Editing a nanobody against a bacterial Rho termination factor N-terminal domain-containing protein

The target was a bacterial Rho termination factor N-terminal domain-containing protein, with this sequence: MKKLEVFQNGVFSATGLPVYQIGTKNEDGTYDITVYDLMDESQAKAKLQELQPETKVEAKPKAKPKAKPTVKLPSKSDLSGMTKIEIEEEMRFHGLELDRRKSKNDLVKEAVAYLKSM

The starting nanobody, numbered sequentially rather than by an antibody scheme, was: QVQLQESGGGLEQAGDSLRLSCAASGLTSGAYNDGWFRQAPGKEREFVAYISRFYGITYYTNSVKGRFTISRDNAKNTVYLQMNSLKPEDTAVYYCARIPAYRFGTNEKGYDYWGQGTQVTVSS

Structure prediction before any mutation:
């Protein structure tokens, strides 16, 4: 069973701030993402402690999460240019589980409404 | 199946700039992000740059930071690599590639789709 790790998935281009996620490291050194939240390092480490069974008991860091850097959300035009599978995976990344049995137009409408409510 | 096609390669002098383009056509199963790799003569192919499709997340190999900029035009389904302050060691065949959005990394084995490559030659 692969062990969960915190890793850096690049930086936000607008700010240069590092982006962290949680996943499992493959033999080739790439990561498969398990927790899609875009986090700073402190947030990612705290989340990792919550997720691992038998993680050492440690006082929860009391540092407040810093404000997330500005993240560009997909527009209706971006979503409309995707397949239904791509829309489903993209929206799962933002916390919405879509039903691919619906038409693409319905999926785009649902996704746009969700993103506006964020 | 997606098809990737690079363009914009050429012969440049040190200090010059060049912009590469990677146009994608066709469909993939699942969401993908974009990368650039390069292969100099006699060397293994190496990672250059990565960009996420929608989040403005980028990553660069150290030797190109501050000189190269990856960008994406979602409407055109095209990825660019702006290469400024070119050096002779940037001479290589440049490849665009796609990595599944559930994966991150700089190892070429993690990338599912590849272009044919475009030659960039930088003379001193």
């Amino acid at each position: 069973m692969k062990k969960l790790e915190v890793f850096q998935n690049g930086v936000f281009s607008a700010t240069g701030l590092p982006v962290y996620q949680i996943g499992t490291k493959n033999e080739d050194g790439t990561y498969d993402i398990t927790v899609y939240d875009l986090m700073d390092e402190s947030q990612a480490k705290a989340k990792l402690q919550e997720l691992q069974p038998e993680t050492k008991v440690e006082a929860k860091p009391k540092a407040k999460p810093k404000a997330k850097p500005t993240v560009k959300l997909p527009s209706k035009s971006d979503l409309s240019g995707m397949t239904k599978i791509e829309i489903e995976e993209e929206m799962r990344f933002h916390g919405l589980e879509l039903d691919r049995r619906k038409s693409k137009n319905d999926l785009v409408k649902e996704a746009v409404a969700y993103l506006k409510s964020m | 199946q997606v098809q990737l096609q690079e363009s914009g390669g050429g012969l440049e002098q040190a200090g010059d700039s060049l912009r590469l383009s990677c146009a994608a056509s066709g469909l993939t199963s699942g969401a993908y992000n974009d990368g650039w790799f390069r292969q100099a003569p006699g060397k293994e192919r190496e990672f250059v740059a990565y960009i996420s499709r929608f989040y403005g997340i980028t990553y660069y190999t150290n030797s190109v930071k501050g000189r190269f900029t990856i960008s994406r035009d979602n409407a055109k389904n095209t990825v660019y690599l702006q290469m400024n302050s070119l050096k002779p060691e940037d001479t290589a065949v440049y490849y665009c590639a796609r990595i599944p959005a559930y994966r991150f990394g700089t190892n070429e084995k993690g990338y599912d789709y590849w272009g044919q490559g475009t030659q960039v030659t930088v003379s001193s």

All structures and changes in binding were predicted by computation, and none was confirmed by measurement.

Consider the first candidate, with p.Phe54Val and p.Thr58Ser in CDR2 and p.Tyr102Thr and p.Gly105Pro in CDR3. Relative to the starting design, its predicted affinity was greatly lowered. Binder Phe54 had rested against target Pro74, Asp78, Met82 and Glu90, while binder Thr58 and Tyr102 had made backbone hydrogen bonds with target Val11 and Ile33. The variant could not be placed reliably, and no single edit could be blamed. The starting design remained the current lead.

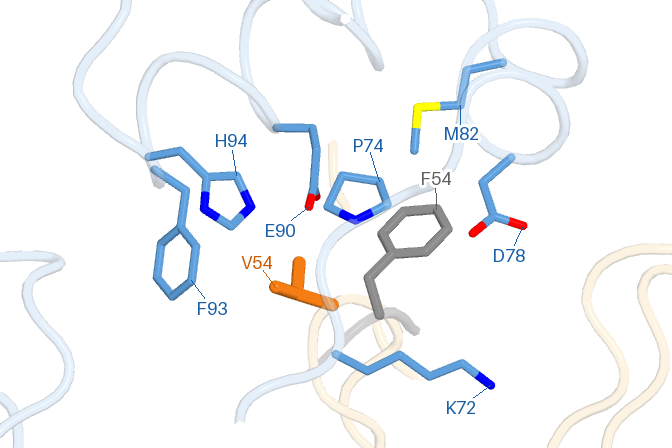
The p.Phe54Val edit, overlaid on the earlier pose near target Pro74, Asp78, Met82 and Glu90, with the old side chain gray, the new one orange and target residues blue. Only one of the repeated predictions is pictured each time, with dashes for its possible hydrogen bonds; the text goes by what most predictions agree on, which may be fewer bonds.

Were the binder to take on p.Tyr50Lys, p.Thr58Tyr, p.Ala101Pro and p.Arg103Gln, the predicted result would be a large loss of binding. Binder Tyr50 and Ala101 had only grazed the target, but Arg103 had formed a salt bridge with target Asp32, which neutral glutamine cannot do. That was one possible cause among several, and the model offered no dependable arrangement to inspect.

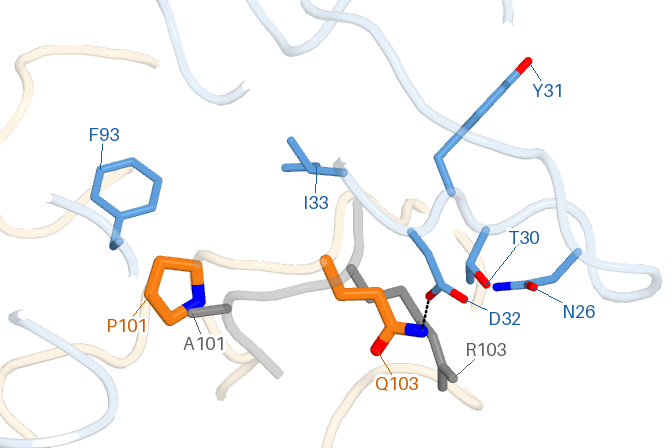
The p.Arg103Gln and p.Ala101Pro edits with target Thr30, Tyr31, Asp32 and Ile33.

Note on p.Thr28His, in CDR1: predicted binding stayed put. Binder Thr28 had hydrogen-bonded to Glu86 on a target helix, whereas histidine found no lasting partner. Binder Phe54 also lost touch with target Asp78. Neither contact seemed to contribute much, and the edit was not kept.

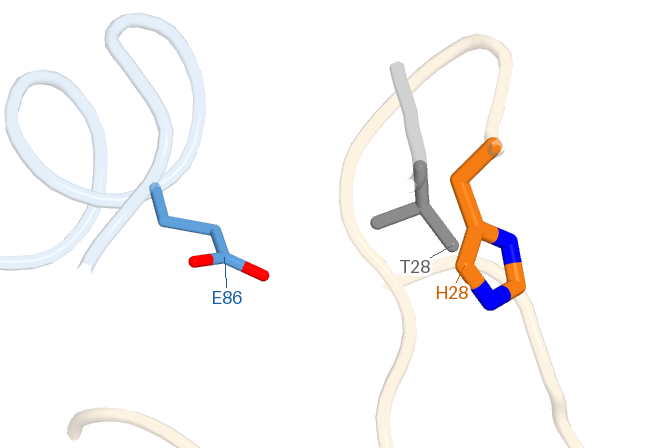
The p.Thr28His edit with target Glu86.

Seemingly, the p.Thr58Val variant's predicted affinity was higher than that of the current lead. Valine kept the backbone hydrogen bond with target Val11 and added side-chain contact with target Ser13. It has threonine's branched, strand-favoring shape with a methyl in place of the hydroxyl, so a nonpolar surface probably suited this spot. The binder also repositioned, giving up the Arg53 salt bridge to target Glu86 and the contacts of Phe54 with target Asp78 and Met82. This candidate became the current lead.

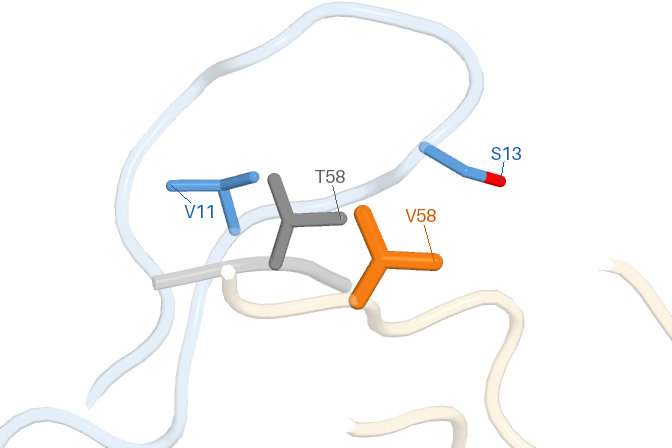
The p.Thr58Val edit with target Val11 and Ser13.

For p.Phe104Tyr versus the current lead, predicted binding was equivalent. Either ring at this CDR3 position lay against target Phe7 and Asn9, and the backbone hydrogen bond with target Tyr31 persisted. The added hydroxyl brought no new interaction, and phenylalanine stayed.

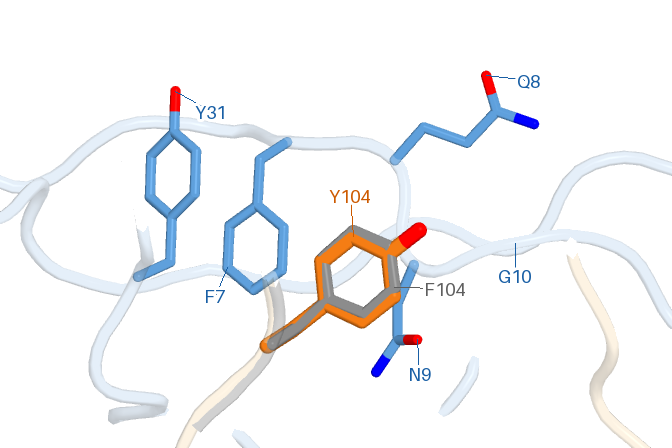
The p.Phe104Tyr edit with target Phe7, Asn9 and Tyr31.

Carrying p.Phe54Tyr, the binder was essentially unchanged in predicted binding. In the current lead's altered placement, Phe54 had met target His94, Tyr114 and Met118, with its backbone hydrogen-bonded to target Gly95 and Tyr114. Tyrosine merely brushed target Lys72, Leu73, Phe93 and His94. Losing so much at no apparent cost suggested that this position was not an anchor. The edit was set aside.

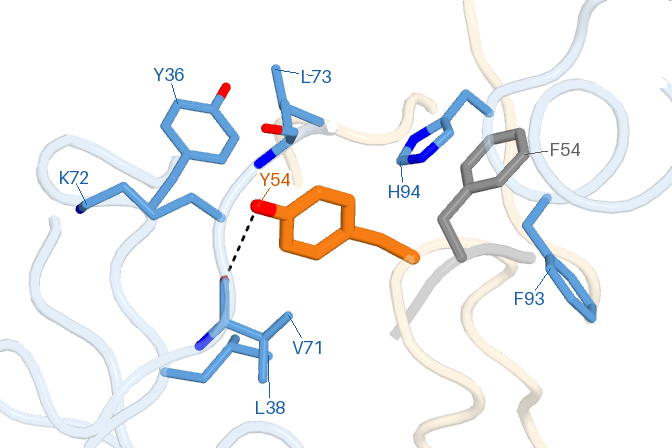
The p.Phe54Tyr edit near target Lys72, Leu73, Phe93 and His94, with the old binder overlaid on the new pose.

Consider p.Gly110Trp, in CDR3. Relative to the current lead, predicted affinity fell sharply. Binder Gly110 had sat just within reach of target Asp28 and Thr30, and with tryptophan there the model found no trustworthy placement. Glycine takes little room and permits backbone angles that other residues resist, and the loop may have needed either property.

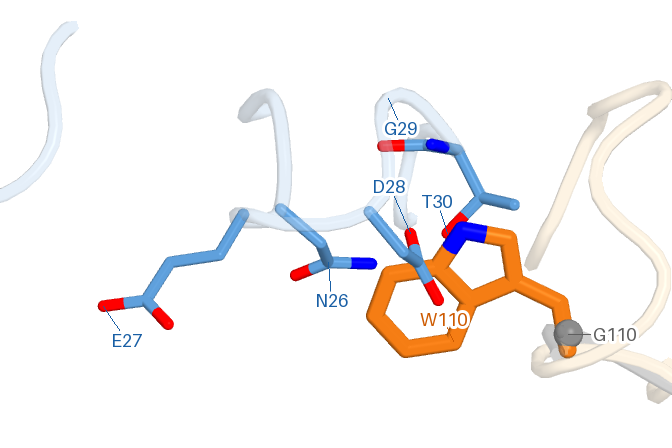
The p.Gly110Trp edit near target Asp28 and Thr30, with the variant overlaid on the earlier pose.

Were the binder to take on p.Tyr50Gln, p.Ala101Pro, p.Tyr102Leu and p.Phe104Tyr, a large loss of binding would be expected. Binder residues 102 and 104 had paired their backbones with target Ile33 and Tyr31, but this variant's placement was uncertain. Since p.Phe104Tyr had been harmless alone, suspicion fell on the others. Proline at 101, also present in an earlier candidate that fared badly, could have distorted the approach to this pairing, though it was never tested by itself.

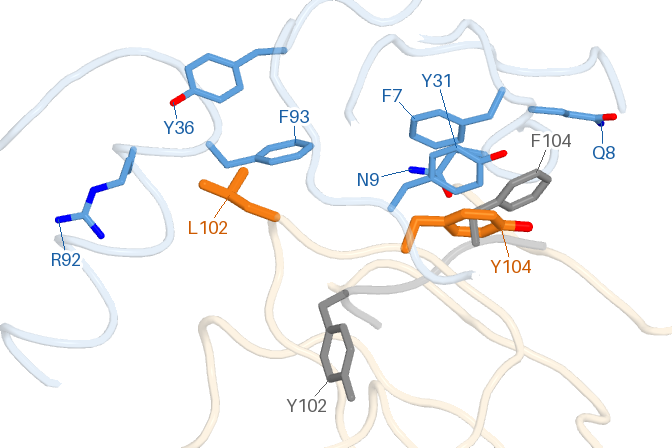
The p.Phe104Tyr and p.Tyr102Leu edits with target Phe7, Asn9, Tyr31 and Tyr36.

Note on p.Tyr55Trp, in CDR2: predicted binding went up. Binder Tyr55 had touched target Leu38 and His94, sharing a backbone hydrogen bond with the latter. Tryptophan instead settled against target Ile33, Tyr36, Leu38 and Phe93, and its larger ring plausibly covered these hydrophobic side chains more fully. The binder moved as well, and its Tyr50 gained a hydrogen bond to target Asn9. This candidate became the current lead, carrying Val58 and Trp55.

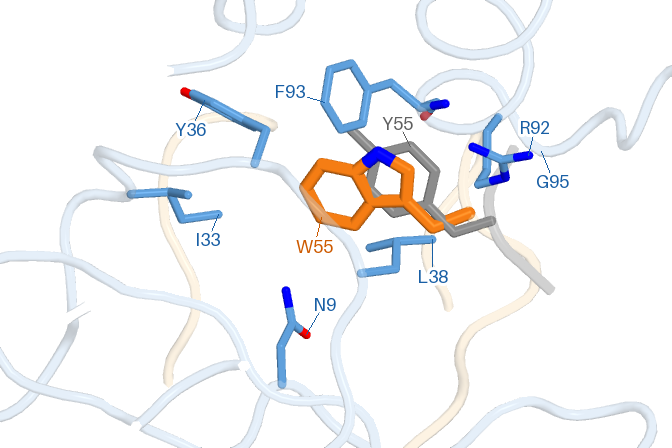
The p.Tyr55Trp edit with target Ile33, Tyr36, Leu38 and Phe93.

Seemingly, the p.Gly110Lys variant's predicted affinity was far lower than the current lead's. Where glycine had made only glancing contact, lysine formed a salt bridge with target Asp28 and leaned on target Thr30, and binder Asn107 gained a hydrogen bond to that same aspartate. However, binder Tyr50 lost its bond to target Asn9, and binder Tyr102 and Arg103 lost their packing against target Asp32 and Thr30, respectively. Taken with the tryptophan result, this suggested that a large side chain here disturbed the fit of CDR3, at a cost the salt bridge could not repay.

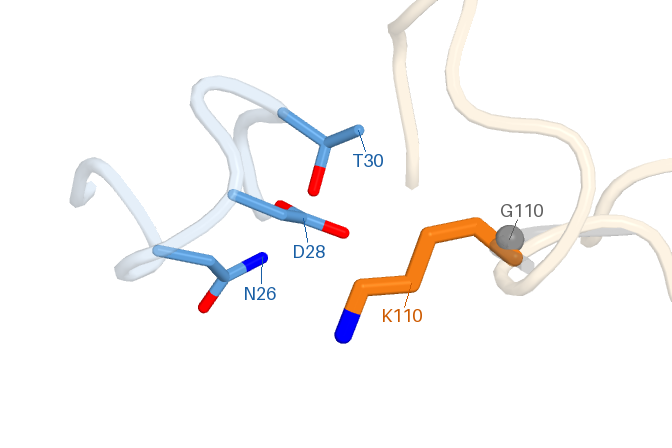
The p.Gly110Lys edit with target Asp28 and Thr30, with the old binder overlaid on the new pose.

For p.Tyr50Asp, p.Tyr59Thr, p.Tyr102Phe and p.Phe104Ile together versus the current lead, predicted binding was stronger. In CDR2, Asp50 gave up the hydrogen bond to target Asn9, and Thr59 only skimmed target Gly10, where tyrosine had sat snugly. In CDR3, Phe102 preserved the contacts with target Asp32 and Ile33, while Ile104 kept those with target Phe7, Asn9 and Tyr31 and additionally reached Ile33. Binder Ile57 also gained contact with target Phe12. Closer hydrophobic packing may have explained the gain, but no edit could be credited individually. All four entered the current lead.

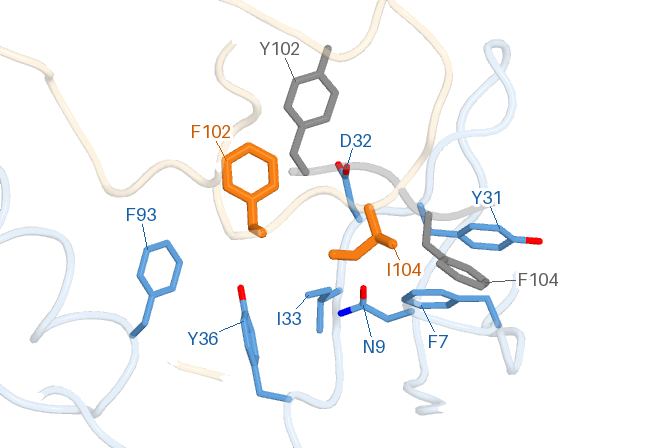
The p.Phe104Ile and p.Tyr102Phe edits with target Phe7, Asn9, Tyr31, Asp32 and Ile33.

Carrying p.Gly105Gln, the binder was severely impaired in predicted binding. Binder Gly105 had lightly touched target Thr30, and the glutamine variant had no credible modelled placement. This position directly follows residue 104, whose backbone pairs with the target, so a side chain may have crowded the strand or changed the loop's path. Glycine was retained.

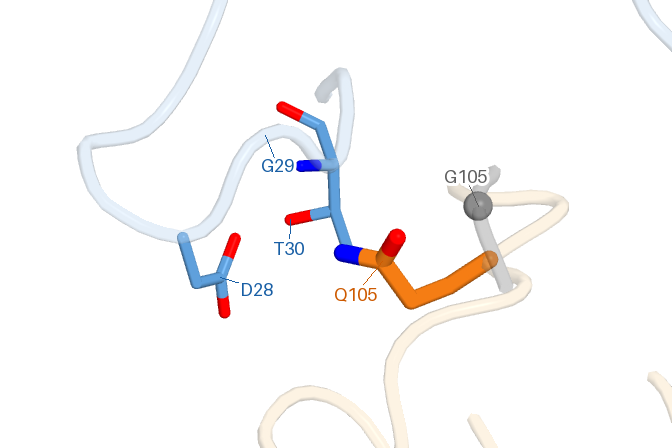
The p.Gly105Gln edit near target Asp28, Gly29 and Thr30, with the variant overlaid on the earlier pose.

Consider p.Phe54Asp. Relative to the current lead, predicted affinity was neither raised nor lowered. By this stage binder Phe54 was back against target Pro74, Asp78, Met82 and Glu90. With aspartate, the modelled arrangement changed and residue 54 held no consistent contact. As with tyrosine, the outcome suggested that this ring's contacts were dispensable, and the edit was not adopted.

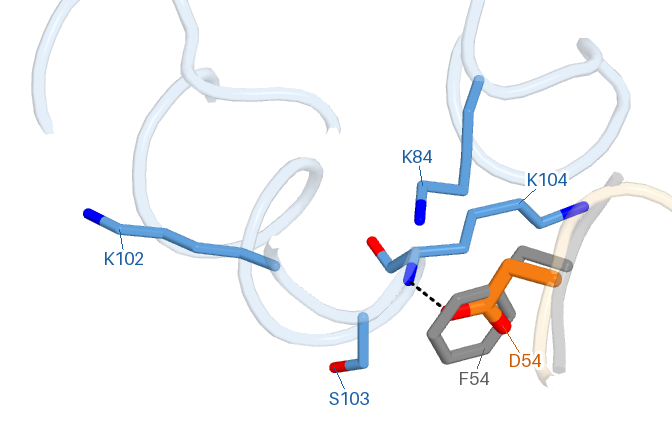
The p.Phe54Asp edit with target Lys84, Lys102, Ser103 and Lys104, with the old binder overlaid on the new pose.

Were the binder to take on p.Gly30Ser, p.Ile57Leu, p.Ile104Tyr and p.Glu108Ser, no real change in binding would be predicted. Binder Leu57 kept target Asn9, Phe12 and Val19 but lost Gly10 and Leu38. Binder Tyr104 lost target Ile33 while preserving the other contacts of isoleucine. Neither new serine engaged the target consistently, and the binder sat somewhat differently. Positions 57 and 104 appeared to tolerate related side chains, although opposing effects could have cancelled. The current lead stood.

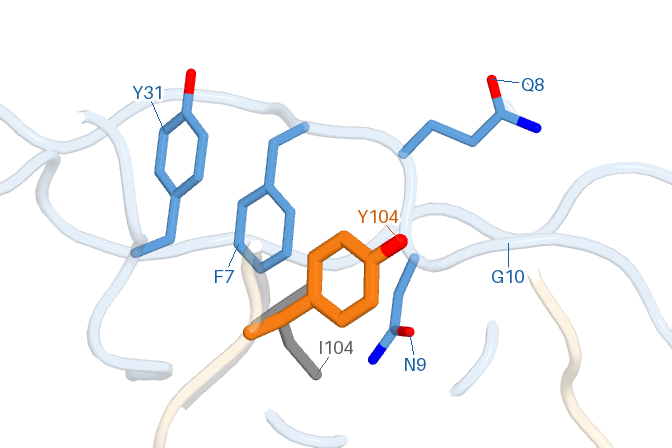
The p.Ile104Tyr edit with target Phe7, Asn9 and Tyr31, with the old binder overlaid on the new pose.

Note on p.Val58Ser: predicted binding went down. The backbone bond with target Val11 survived, and serine replaced valine's packing against target Ser13 with a hydrogen bond. A polar group must give up water to make such a bond, so its net value can be small. Valine had now outperformed both threonine and serine, which pointed to a preference for a branched, nonpolar side chain.

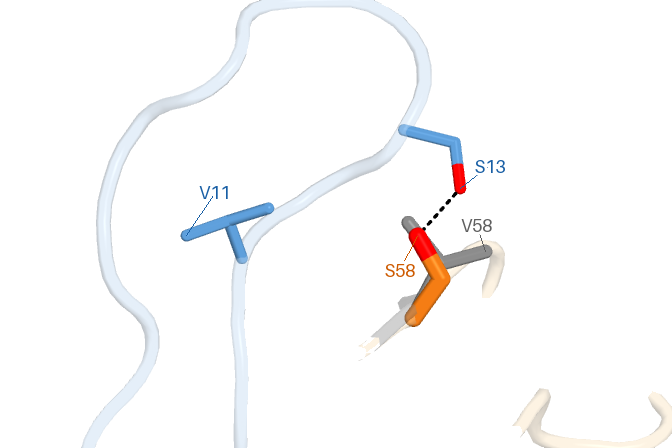
The p.Val58Ser edit with target Val11 and Ser13.

Seemingly, the p.Gly105Ser variant's predicted affinity was lower than the current lead's. Serine pressed more closely against target Thr30 than glycine had, but binder Asn107 lost its hydrogen bond to the backbone of target Asp28. The penalty was milder than with glutamine, consistent with a tight spot where even a small side chain nudged the loop aside. Glycine stayed.

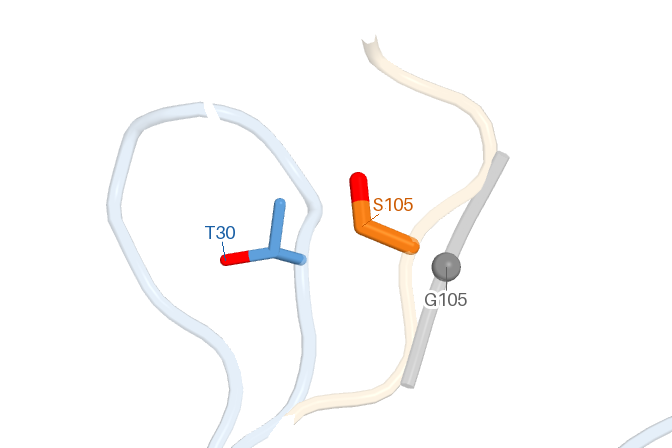
The p.Gly105Ser edit with target Thr30.

For p.Gly30Ser alone versus the current lead, predicted binding was equivalent. Glycine at this CDR1 position had grazed target Glu89, and serine formed a hydrogen bond to target Glu90. As at binder position 28, a polar contact with this acidic helix seemed to matter little, and the edit was left out.

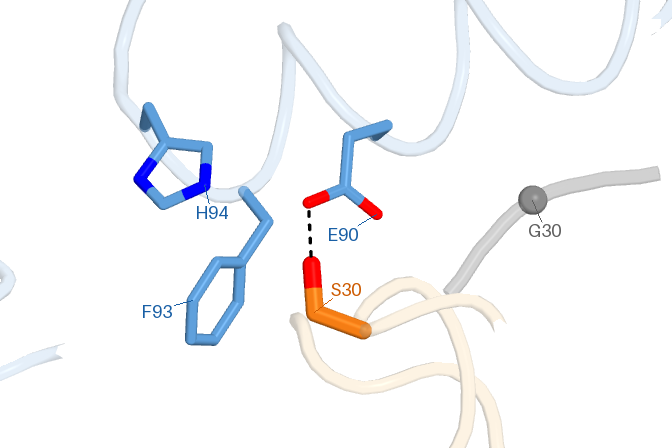
The p.Gly30Ser edit with target Glu90, Phe93 and His94, with the old binder overlaid on the new pose.

The best design overall therefore carried p.Tyr50Asp, p.Tyr55Trp, p.Thr58Val, p.Tyr59Thr, p.Tyr102Phe and p.Phe104Ile. It had a confidently modelled interface and was predicted to bind far better than the starting nanobody. Its sequence was: QVQLQESGGGLEQAGDSLRLSCAASGLTSGAYNDGWFRQAPGKEREFVADISRFWGIVTYTNSVKGRFTISRDNAKNTVYLQMNSLKPEDTAVYYCARIPAFRIGTNEKGYDYWGQGTQVTVSS

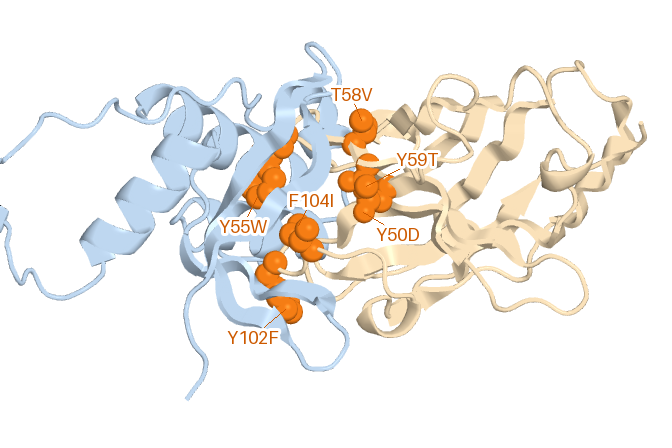
The whole final complex, with the target pale blue, the binder pale orange and side chains that differ from the start as orange spheres.

The predictions favored a binder that paired its backbone with the target in two places: binder Gly56 and Val58 with target Ser13 and Val11, and binder residues 102 and 104 with target Ile33 and Tyr31. Around the first pairing, they favored tryptophan at 55 against target Ile33, Tyr36 and Leu38, an aliphatic residue at 57 against target Phe12 and Val19, and valine at 58. Along the second, the best designs kept an aromatic ring at 102, Arg103 opposite target Asp32, a bulky hydrophobic residue at 104 against target Phe7, and Asn107 bonded to the backbone of target Asp28. The individual worth of several of these side chains remained untested.

The predictions argued against replacing binder Gly105 or Gly110, against small polar residues at 58 and, less certainly, against proline at 101. Contacts from binder positions 28, 30 and 54 to the target's helical region made little computed difference. Overall, the models favored close nonpolar packing around intact backbone pairing, and did not reward a new hydrogen bond or salt bridge that came at the expense of that fit.